The target is a triacylglycerol lipase from Actinomycetes, an enzyme that hydrolyzes fats. The site addressed here is a largely nonpolar patch built from helices and loops, and the binder is a helical minibinder of 68 residues.

Target sequence: MFVAPSAHAATGRYVALGDSYSAGLGAGSYDSASGNCKRSSKSYPALWAAANAPSSFAFVACSGAKTGDVLNNQISAVNSSTELVSITIGGNDAGFAGIMTTCVLQSESTCLNAVAQARTFAENQLPGLLDQVYAAIRARAPSAHVVVLGYSRLYKIGGGCLFGIGDTKRKALNGAADTLDTVIAKRAADAGFTFGDVRPIFTGHEICSGSAWLHSTTWPIEESYHPNASGQSKGYLPVFNGLA

Starting binder sequence: KLTRKELTQIALGKILAAAANYPGISNEKLNKVHDEMMDAIDEADLEDPGASERVIEKMDEIIKKYTQ

The two are predicted to dock like this:
């Protein structure tokens, strides 16, 4: 018996789906052709593709995307030749941007109420929305290896930064991230997909940590509360690379 | 008495609020708001008594200018 060598320097077709965390909003170096999607050459999908030379690379993640946007605008990039899929999605469905704005600008009680509502949504409604996305991926690429990456915790508890929010709000926001990741991990596992948990590698690199891999309130304002270039290259990419 | 860094964070908070309260505001208008607020901070003599308060008041005027 003999085995013909394969050109494994290139994974076959790689499709990167998802929201701003997949697109790399906050990392700079945006592809101008992507417009408001803000797809970055410093994002974990782009960095992985540059290092691994897949036979084709469809980078269709888009800032602001919800699960419905994946189904409507991104899923067509996945086909039966697709061998690898990455996705980070669900935070916008839970209202991530509005919760952050509320918690940064408004009272502790208003923040905690917004966080509680988001956690209830993530627990009760998000699972079905994720299942629709995951079923669509499986249907279009029955043999693909699918890696679902979650979200980091946002704030260092007890960390100092200028005009940072208080620890009660930080604990609530980090708890919401944990709930979101628990839900995503379970739905990924039930779909037969691999879950990548970025929380361990982001520990010590939260907002107000002194070595942050996420933006606090920043300019341009849409980059606020998103991974910076280090969060993509040192946080998301190593986790994705270890599971791809 | 506020530092330029502190005033910059206040300006960013006001821009965040404007984006939230006026979701139709264009990126062009947000860029102009940002530029004018940074100019106000840069032009201020922060050793003058009351200068920080006057800069913050000007930030509110800039928001009003671009959101009416």
């Amino acid at each position: 018996m003999f085995v013909a060598p394969s050109a494994h320097a290139a994974t076959g077709r790689y499709v990167a789906l998802g929201d701003s965390y997949s697109a790399g909003l906050g990392a700079g170096s945006y592809d101008s052709a992507s417009g408001n999607c803000k797809r970055s050459s410093k994002s974990y999908p782009a960095l992985w593709a540059a290092a691994n030379a897949p036979s084709s690379f469809a980078f269709v993640a888009c800032s602001g995307a919800k699960t419905g946007d994946v189904l409507n605008n991104q899923i067509s990039a996945v086909n039966s030749s697709t061998e690898l899929v990455s996705i980070t999605i669900g935070g916008n469905d839970a209202g991530f941007a509005g919760i952050m704005t509320t918690c940064v600008l408004q009272s502790e009680s208003t923040c905690l109420n917004a966080v509680a509502q988001a956690r209830t949504f993530a627990e009760n409604q998000l699972p079905g929305l994720l299942d629709q996305v995951y079923a669509a991926i499986r249907a279009r690429a029955p043999s693909a290896h699918v890696v679902v990456l979650g979200y980091s915790r946002l704030y260092k508890i007890g960390g100092g930064c200028l005009f940072g929010i208080g620890d009660t709000k930080r604990k609530a926001l980090n708890g919401a991230a944990d709930t979101l990741d628990t839900v995503i991990a379970k739905r990924a596992a039930d779909a037969g997909f691999t879950f990548g948990d970025v929380r361990p590698i982001f520990t010590g690199h939260e907002i107000c940590s002194g070595s942050a891999w996420l933006h606090s309130t920043t300019w341009p304002i849409e980059e606020s509360y998103h991974p910076n270039a280090s969060g993509q290259s040192k946080g998301y990419l190593p986790v994705f690379n270890g599971l791809a | 008495k506020l530092t330029r860094k502190e005033l910059t964070q206040i300006a960013l908070g006001k821009i965040l609020a404007a984006a939230a309260n006026y979701p139709g505001i264009s990126n062009e208008k947000l860029n102009k708001v940002h530029d004018e607020m940074m100019d106000a901070i840069d032009e201020a003599d922060l050793e003058d008594p009351g200068a920080s308060e006057r800069v913050i008041e000007k930030m509110d005027e800039i928001i009003k200018k671009y959101t009416q």

The binder's first helix lies across the site. Its E6, Q9 and I10 meet the target loop carrying L162 and F163, its L12 and I15 cover the target stretch from T217 to I221, and its L16 reaches target T101, V104, L105 and I221. From the binder's second helix, H34 rests against target W219.

Each trial makes one change to the working design, meaning the best binder so far. All structures and outcomes described here are computed, and none has been measured.

## Trial 1: M37F

Binder M37, in the second helix, has no stable contact with the target. With phenylalanine in its place, predicted binding is much weaker, and the variant cannot be placed reliably on the lipase. Target contacts do not explain this, though a rigid ring may disturb the binder's own packing.

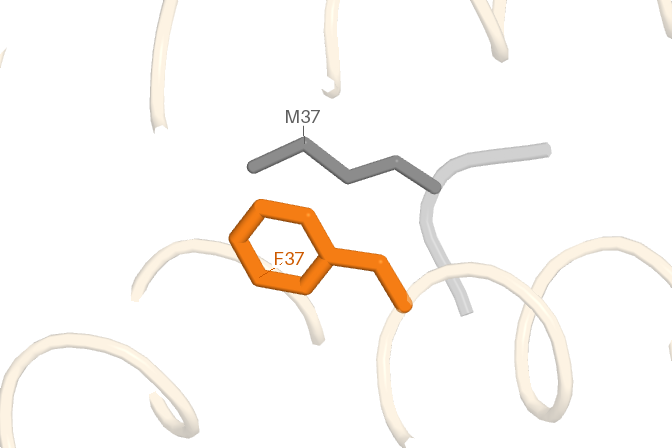
M37F, with the old side chain in gray and the new one in orange; target residues, blue in close-ups, are too distant to appear here. Dashes in these pictures mark polar contacts in a single prediction; some don't hold up in repeat predictions, and the text doesn't count them.

## Trial 2: H34I

Isoleucine replaces binder H34, whose ring lies against target W219. Predicted affinity falls sharply, and no dependable bound arrangement emerges. A branched aliphatic group is probably a poor substitute for a flat, polar ring beside this tryptophan, and the working design keeps its histidine.

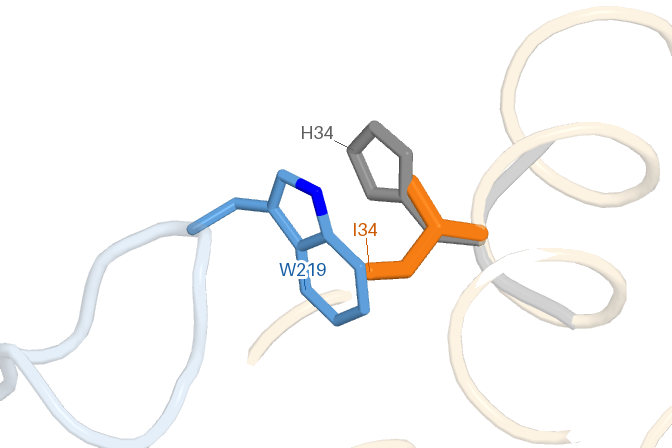
H34I beside target W219, with the variant laid onto the earlier design's pose.

## Trial 3: L16A

Binder L16 sits among target T101, V104, L105 and I221. Trimming it to alanine is computed to be highly unfavorable, leaving the binder's position uncertain. Leucine likely fills a hydrophobic hollow that a lone methyl group cannot, and the change is discarded.

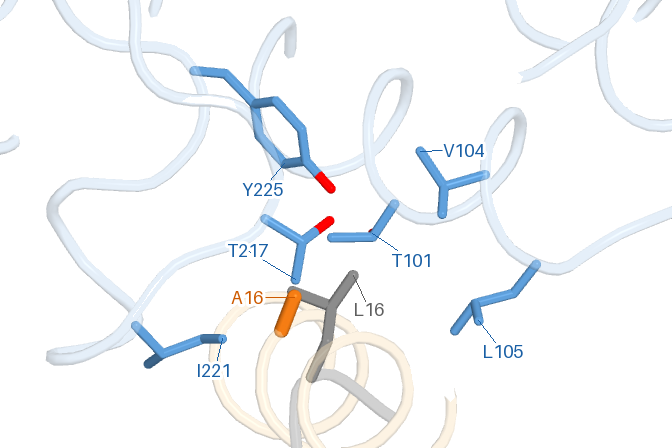
L16A with target T101, V104, L105, T217, I221 and Y225.

## Trial 4: Q9L

In the first helix, binder Q9 leans on target L162 and F163. Changing it to leucine makes predicted binding far weaker, with no trustworthy model of the complex. Although those neighbors are nonpolar, glutamine's reach or its amide may supply something that leucine lacks. Q9 stays.

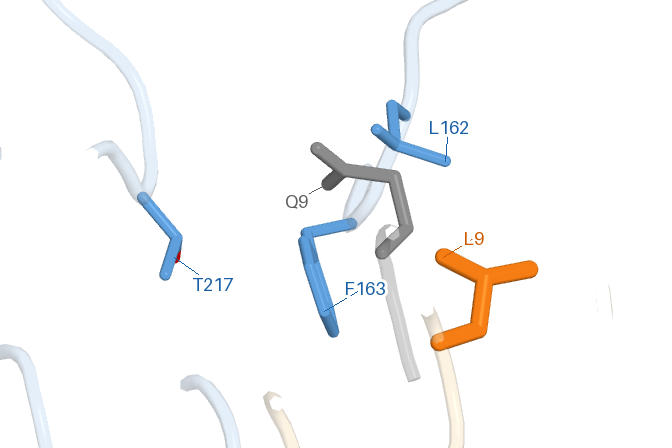
Q9L near target L162, F163 and T217.

## Trial 5: H34V

This time valine takes the place of binder H34, the partner of target W219. Predicted affinity falls steeply, and the binder finds no well-defined seat, so the change is dropped. Like isoleucine, valine has neither a ring nor polar atoms and branches close to the backbone, which suggests a shared cause.

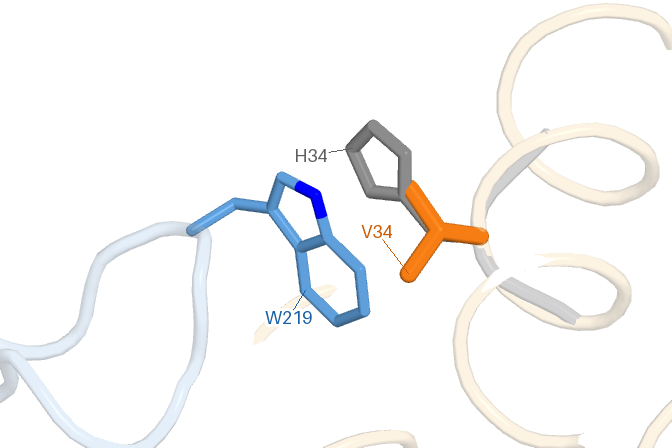
H34V and target W219, with the variant superimposed on the earlier design's pose.

## Trial 6: E6D

Binder E6, which lies against target L162 and F163, is shortened to aspartate. Predicted binding is about the same, and E6 is retained. D6 keeps the negative charge and the contact with L162 but no longer rests on F163, so that particular contact seems to matter little.

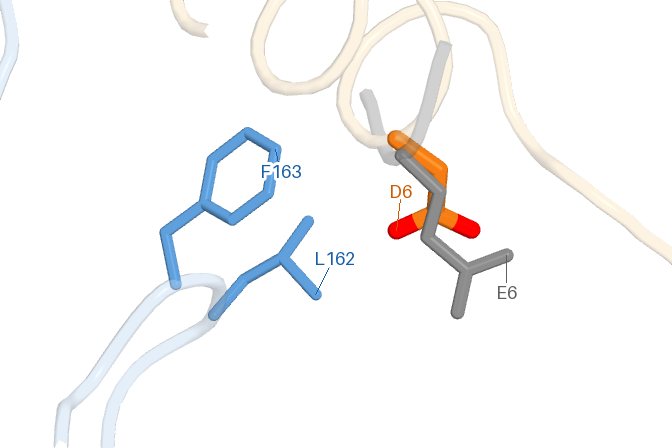
E6D alongside target L162 and F163.

## Trial 7: A19T

Binder A19, in the first helix, makes no lasting contact with the target. When it becomes threonine, predicted affinity rises greatly, and A19T enters the working design. T19 only grazes target I221, too little to explain so large a gain. The bigger side chain may help neighboring binder residues settle onto the site.

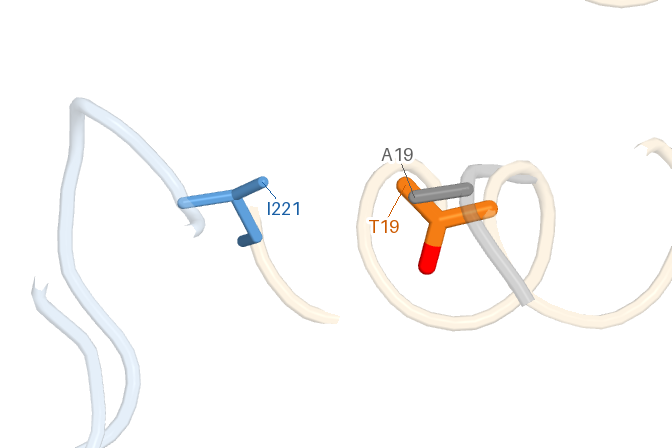
A19T next to target I221.

## Trial 8: H34V

With T19 in place, binder H34 both rests against target W219 and forms a hydrogen bond to it. Valine, tried in this new setting, is again computed to be strongly unfavorable and is set aside. The variant has no reliable bound position. Valine's side chain cannot form the hydrogen bond, but it also fared poorly before that bond appeared, so histidine's shape probably counts too.

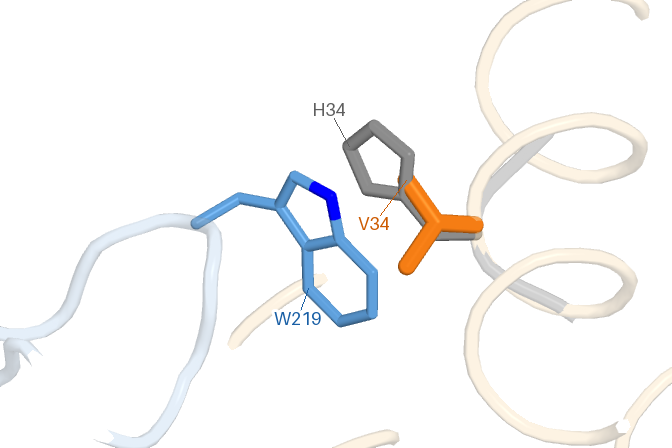
H34V by target W219, with the variant overlaid on the earlier design's pose.

## Trial 9: Q9F

Phenylalanine replaces binder Q9, which still touches target L162 and F163. Predicted binding becomes much weaker, and glutamine is kept. F9 meets the same target residues, so the contacts alone do not account for the loss. Placing an aromatic ring beside a nonpolar loop does not guarantee a better fit.

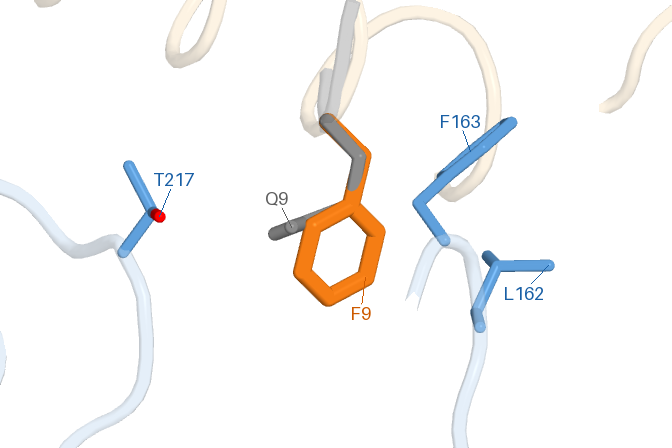
Q9F with target L162, F163 and T217.

## Trial 10: Q9L

Leucine is now tried in the T19 design in place of binder Q9, the neighbor of target L162 and F163. The result is a large fall in predicted affinity, and the change is not adopted. L9 preserves those contacts, but binder L16 loses its hold on target T217. Since leucine and phenylalanine both do badly, the polar amide may help align the helix along the site.

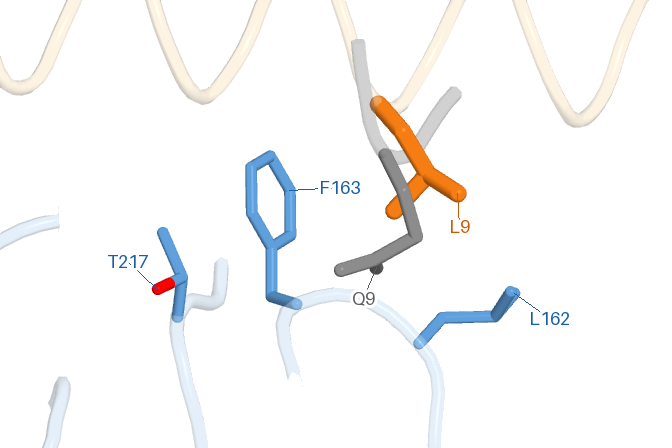
Q9L shown with target L162, F163 and T217.

## Trial 11: N27Q

Binder N27, in the second helix, does not consistently reach the target. Lengthening it to glutamine makes predicted binding stronger, and N27Q joins A19T in the working design. Q27 brushes target W219 and E222. The extra methylene plausibly brings the same amide within reach of the site's edge, although the contact is light.

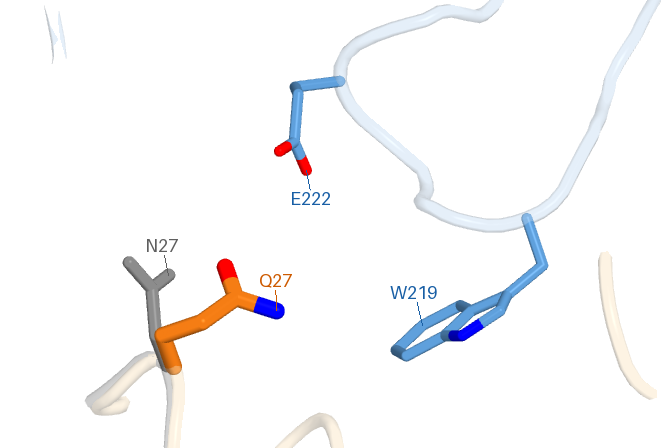
N27Q near target W219 and E222.

## Trial 12: L12F

Binder L12, which covers target T217, T218 and W219, is enlarged to phenylalanine. Predicted affinity is essentially unchanged, so leucine remains. F12 covers the same residues, while binder L30 gains firmer contact with target W219 and binder Q9 loses contact with target L162. The gain and the loss may offset each other.

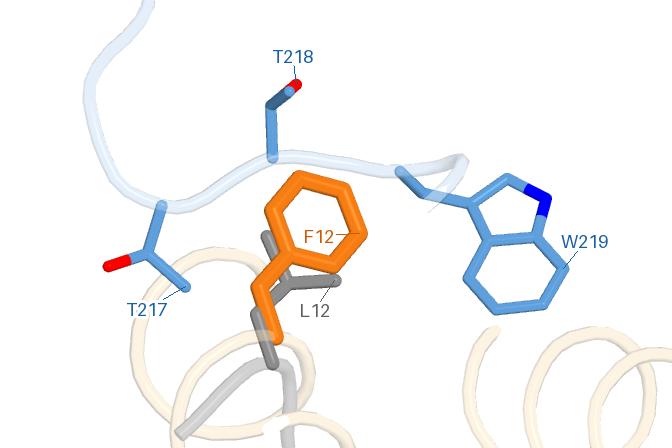
L12F against target T217, T218 and W219.

## Trial 13: L30Y

Binder L30, in the second helix, just skims target W219. A tyrosine here is computed to be very unfavorable, and the binding geometry becomes uncertain. The long, hydroxyl-tipped ring may crowd the tryptophan or the binder's own helices. The working design keeps L30.

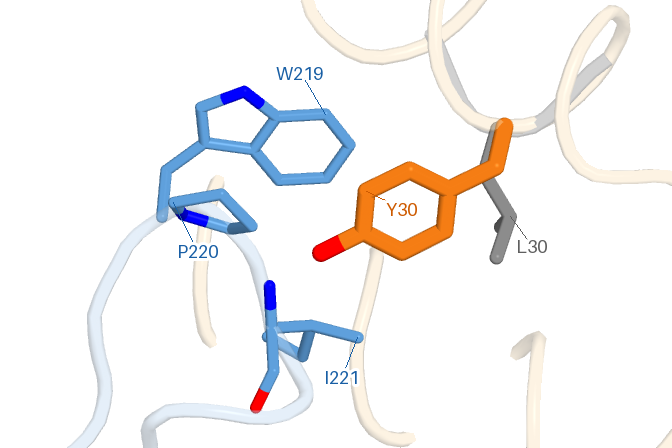
L30Y with target W219, P220 and I221, the variant being laid onto the earlier design's pose.

## Trial 14: G13L

Binder G13, in the first helix, has only glancing contact with target L105 and T217. With leucine there, predicted affinity rises, and G13L is carried forward. L13 nestles against target F163 and T217, although binder A17 loses contact with target L105. Leucine likely fills open space between the two target loops, and it also favors a helix more than glycine does.

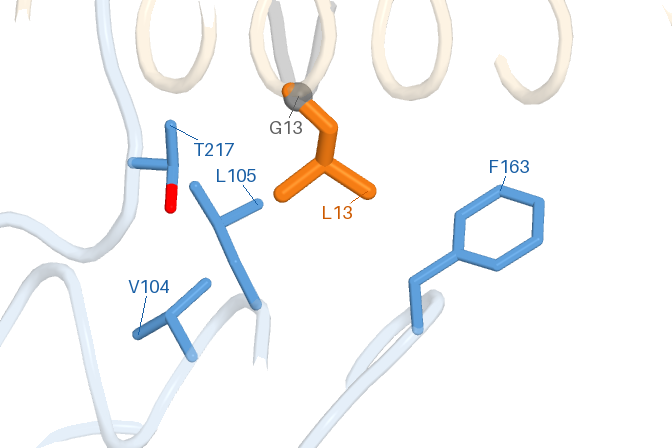
G13L among target V104, L105, F163 and T217.

## Trial 15: L12I

Binder L12, still lying on target T217, T218 and W219, is exchanged for its isomer isoleucine. The change is computed to be roughly neutral and is not kept. I12 holds the same contacts, and binder A17 regains target L105. Together with the phenylalanine result, this suggests that position 12 accepts several hydrophobic shapes.

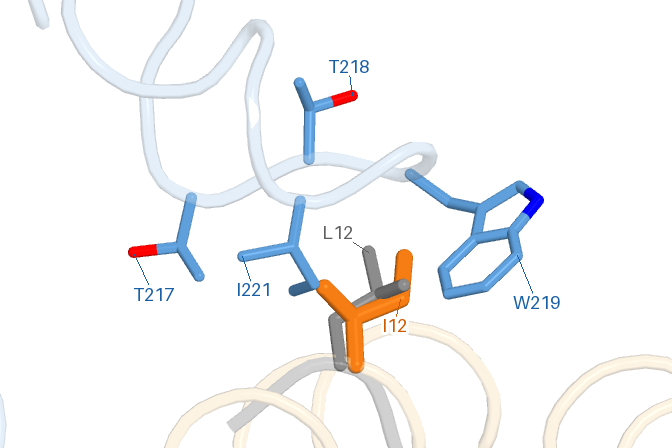
L12I with target T217, T218, W219 and I221.

## Trial 16: N31F

Phenylalanine replaces binder N31, a second-helix residue in faint contact with target W219. Predicted binding hardly moves, and asparagine stays. F31 does sit more fully against the tryptophan, so added contact with this residue is apparently not enough by itself to improve the design.

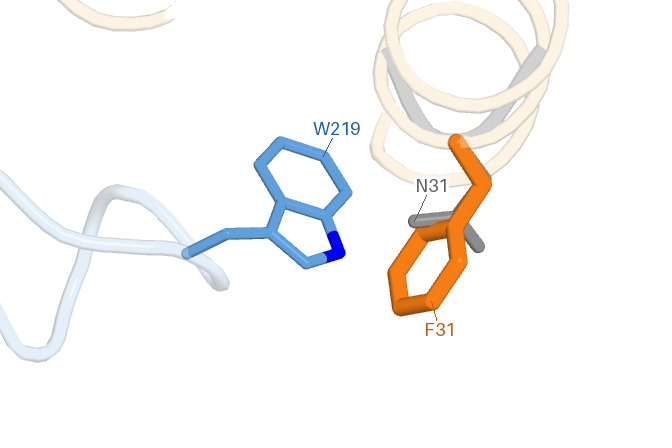
N31F beside target W219.

## The resulting design

The best design overall carries G13L, A19T and N27Q. Its predicted binding is much stronger than that of the starting binder, and its interface is modelled with confidence.

Final binder sequence: KLTRKELTQIALLKILAATANYPGISQEKLNKVHDEMMDAIDEADLEDPGASERVIEKMDEIIKKYTQ

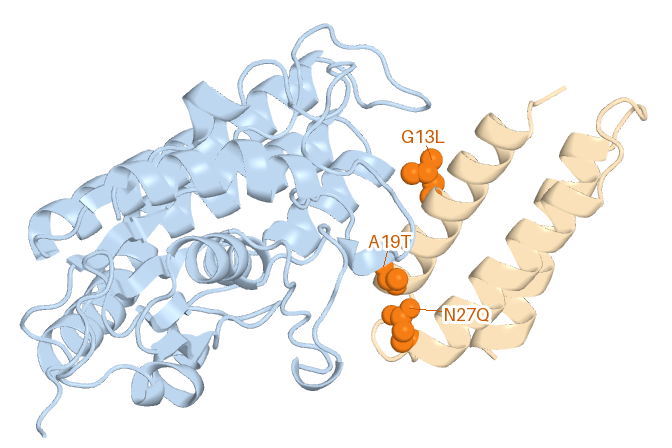
The whole final complex, with the target in pale blue, the binder in pale orange and the side chains that differ from the start as orange spheres.

## What this target wants from a binder

The predictions favor a first helix with a mostly hydrophobic face. Binder L16 reaches target T101, V104, L105, T217 and I221, and appears to need its bulk. Binder I10 and L13 meet target F163, with L13 also spanning to T217, where leucine is preferred to glycine. Binder L12 and I15 cover the target stretch from T217 to I221, and position 12 does about equally well with leucine, isoleucine or phenylalanine.

Two polar residues are favored within this nonpolar setting. In the final model, binder Q9 lies against target L162 and F163 and hydrogen bonds to the backbone of T217, which may explain why nonpolar replacements lower predicted affinity. Binder H34 offers target W219 both a flat ring and a hydrogen bond. Around the rim, the predictions prefer threonine at binder position 19 and glutamine at 27, despite their light contacts, and accept either acidic residue at 6 and either asparagine or phenylalanine at 31.

The changes to avoid, by these predictions, are cutting binder L16 down to alanine, making Q9 hydrophobic, replacing H34 with a branched aliphatic residue, and putting large aromatic rings at positions 30 or 37.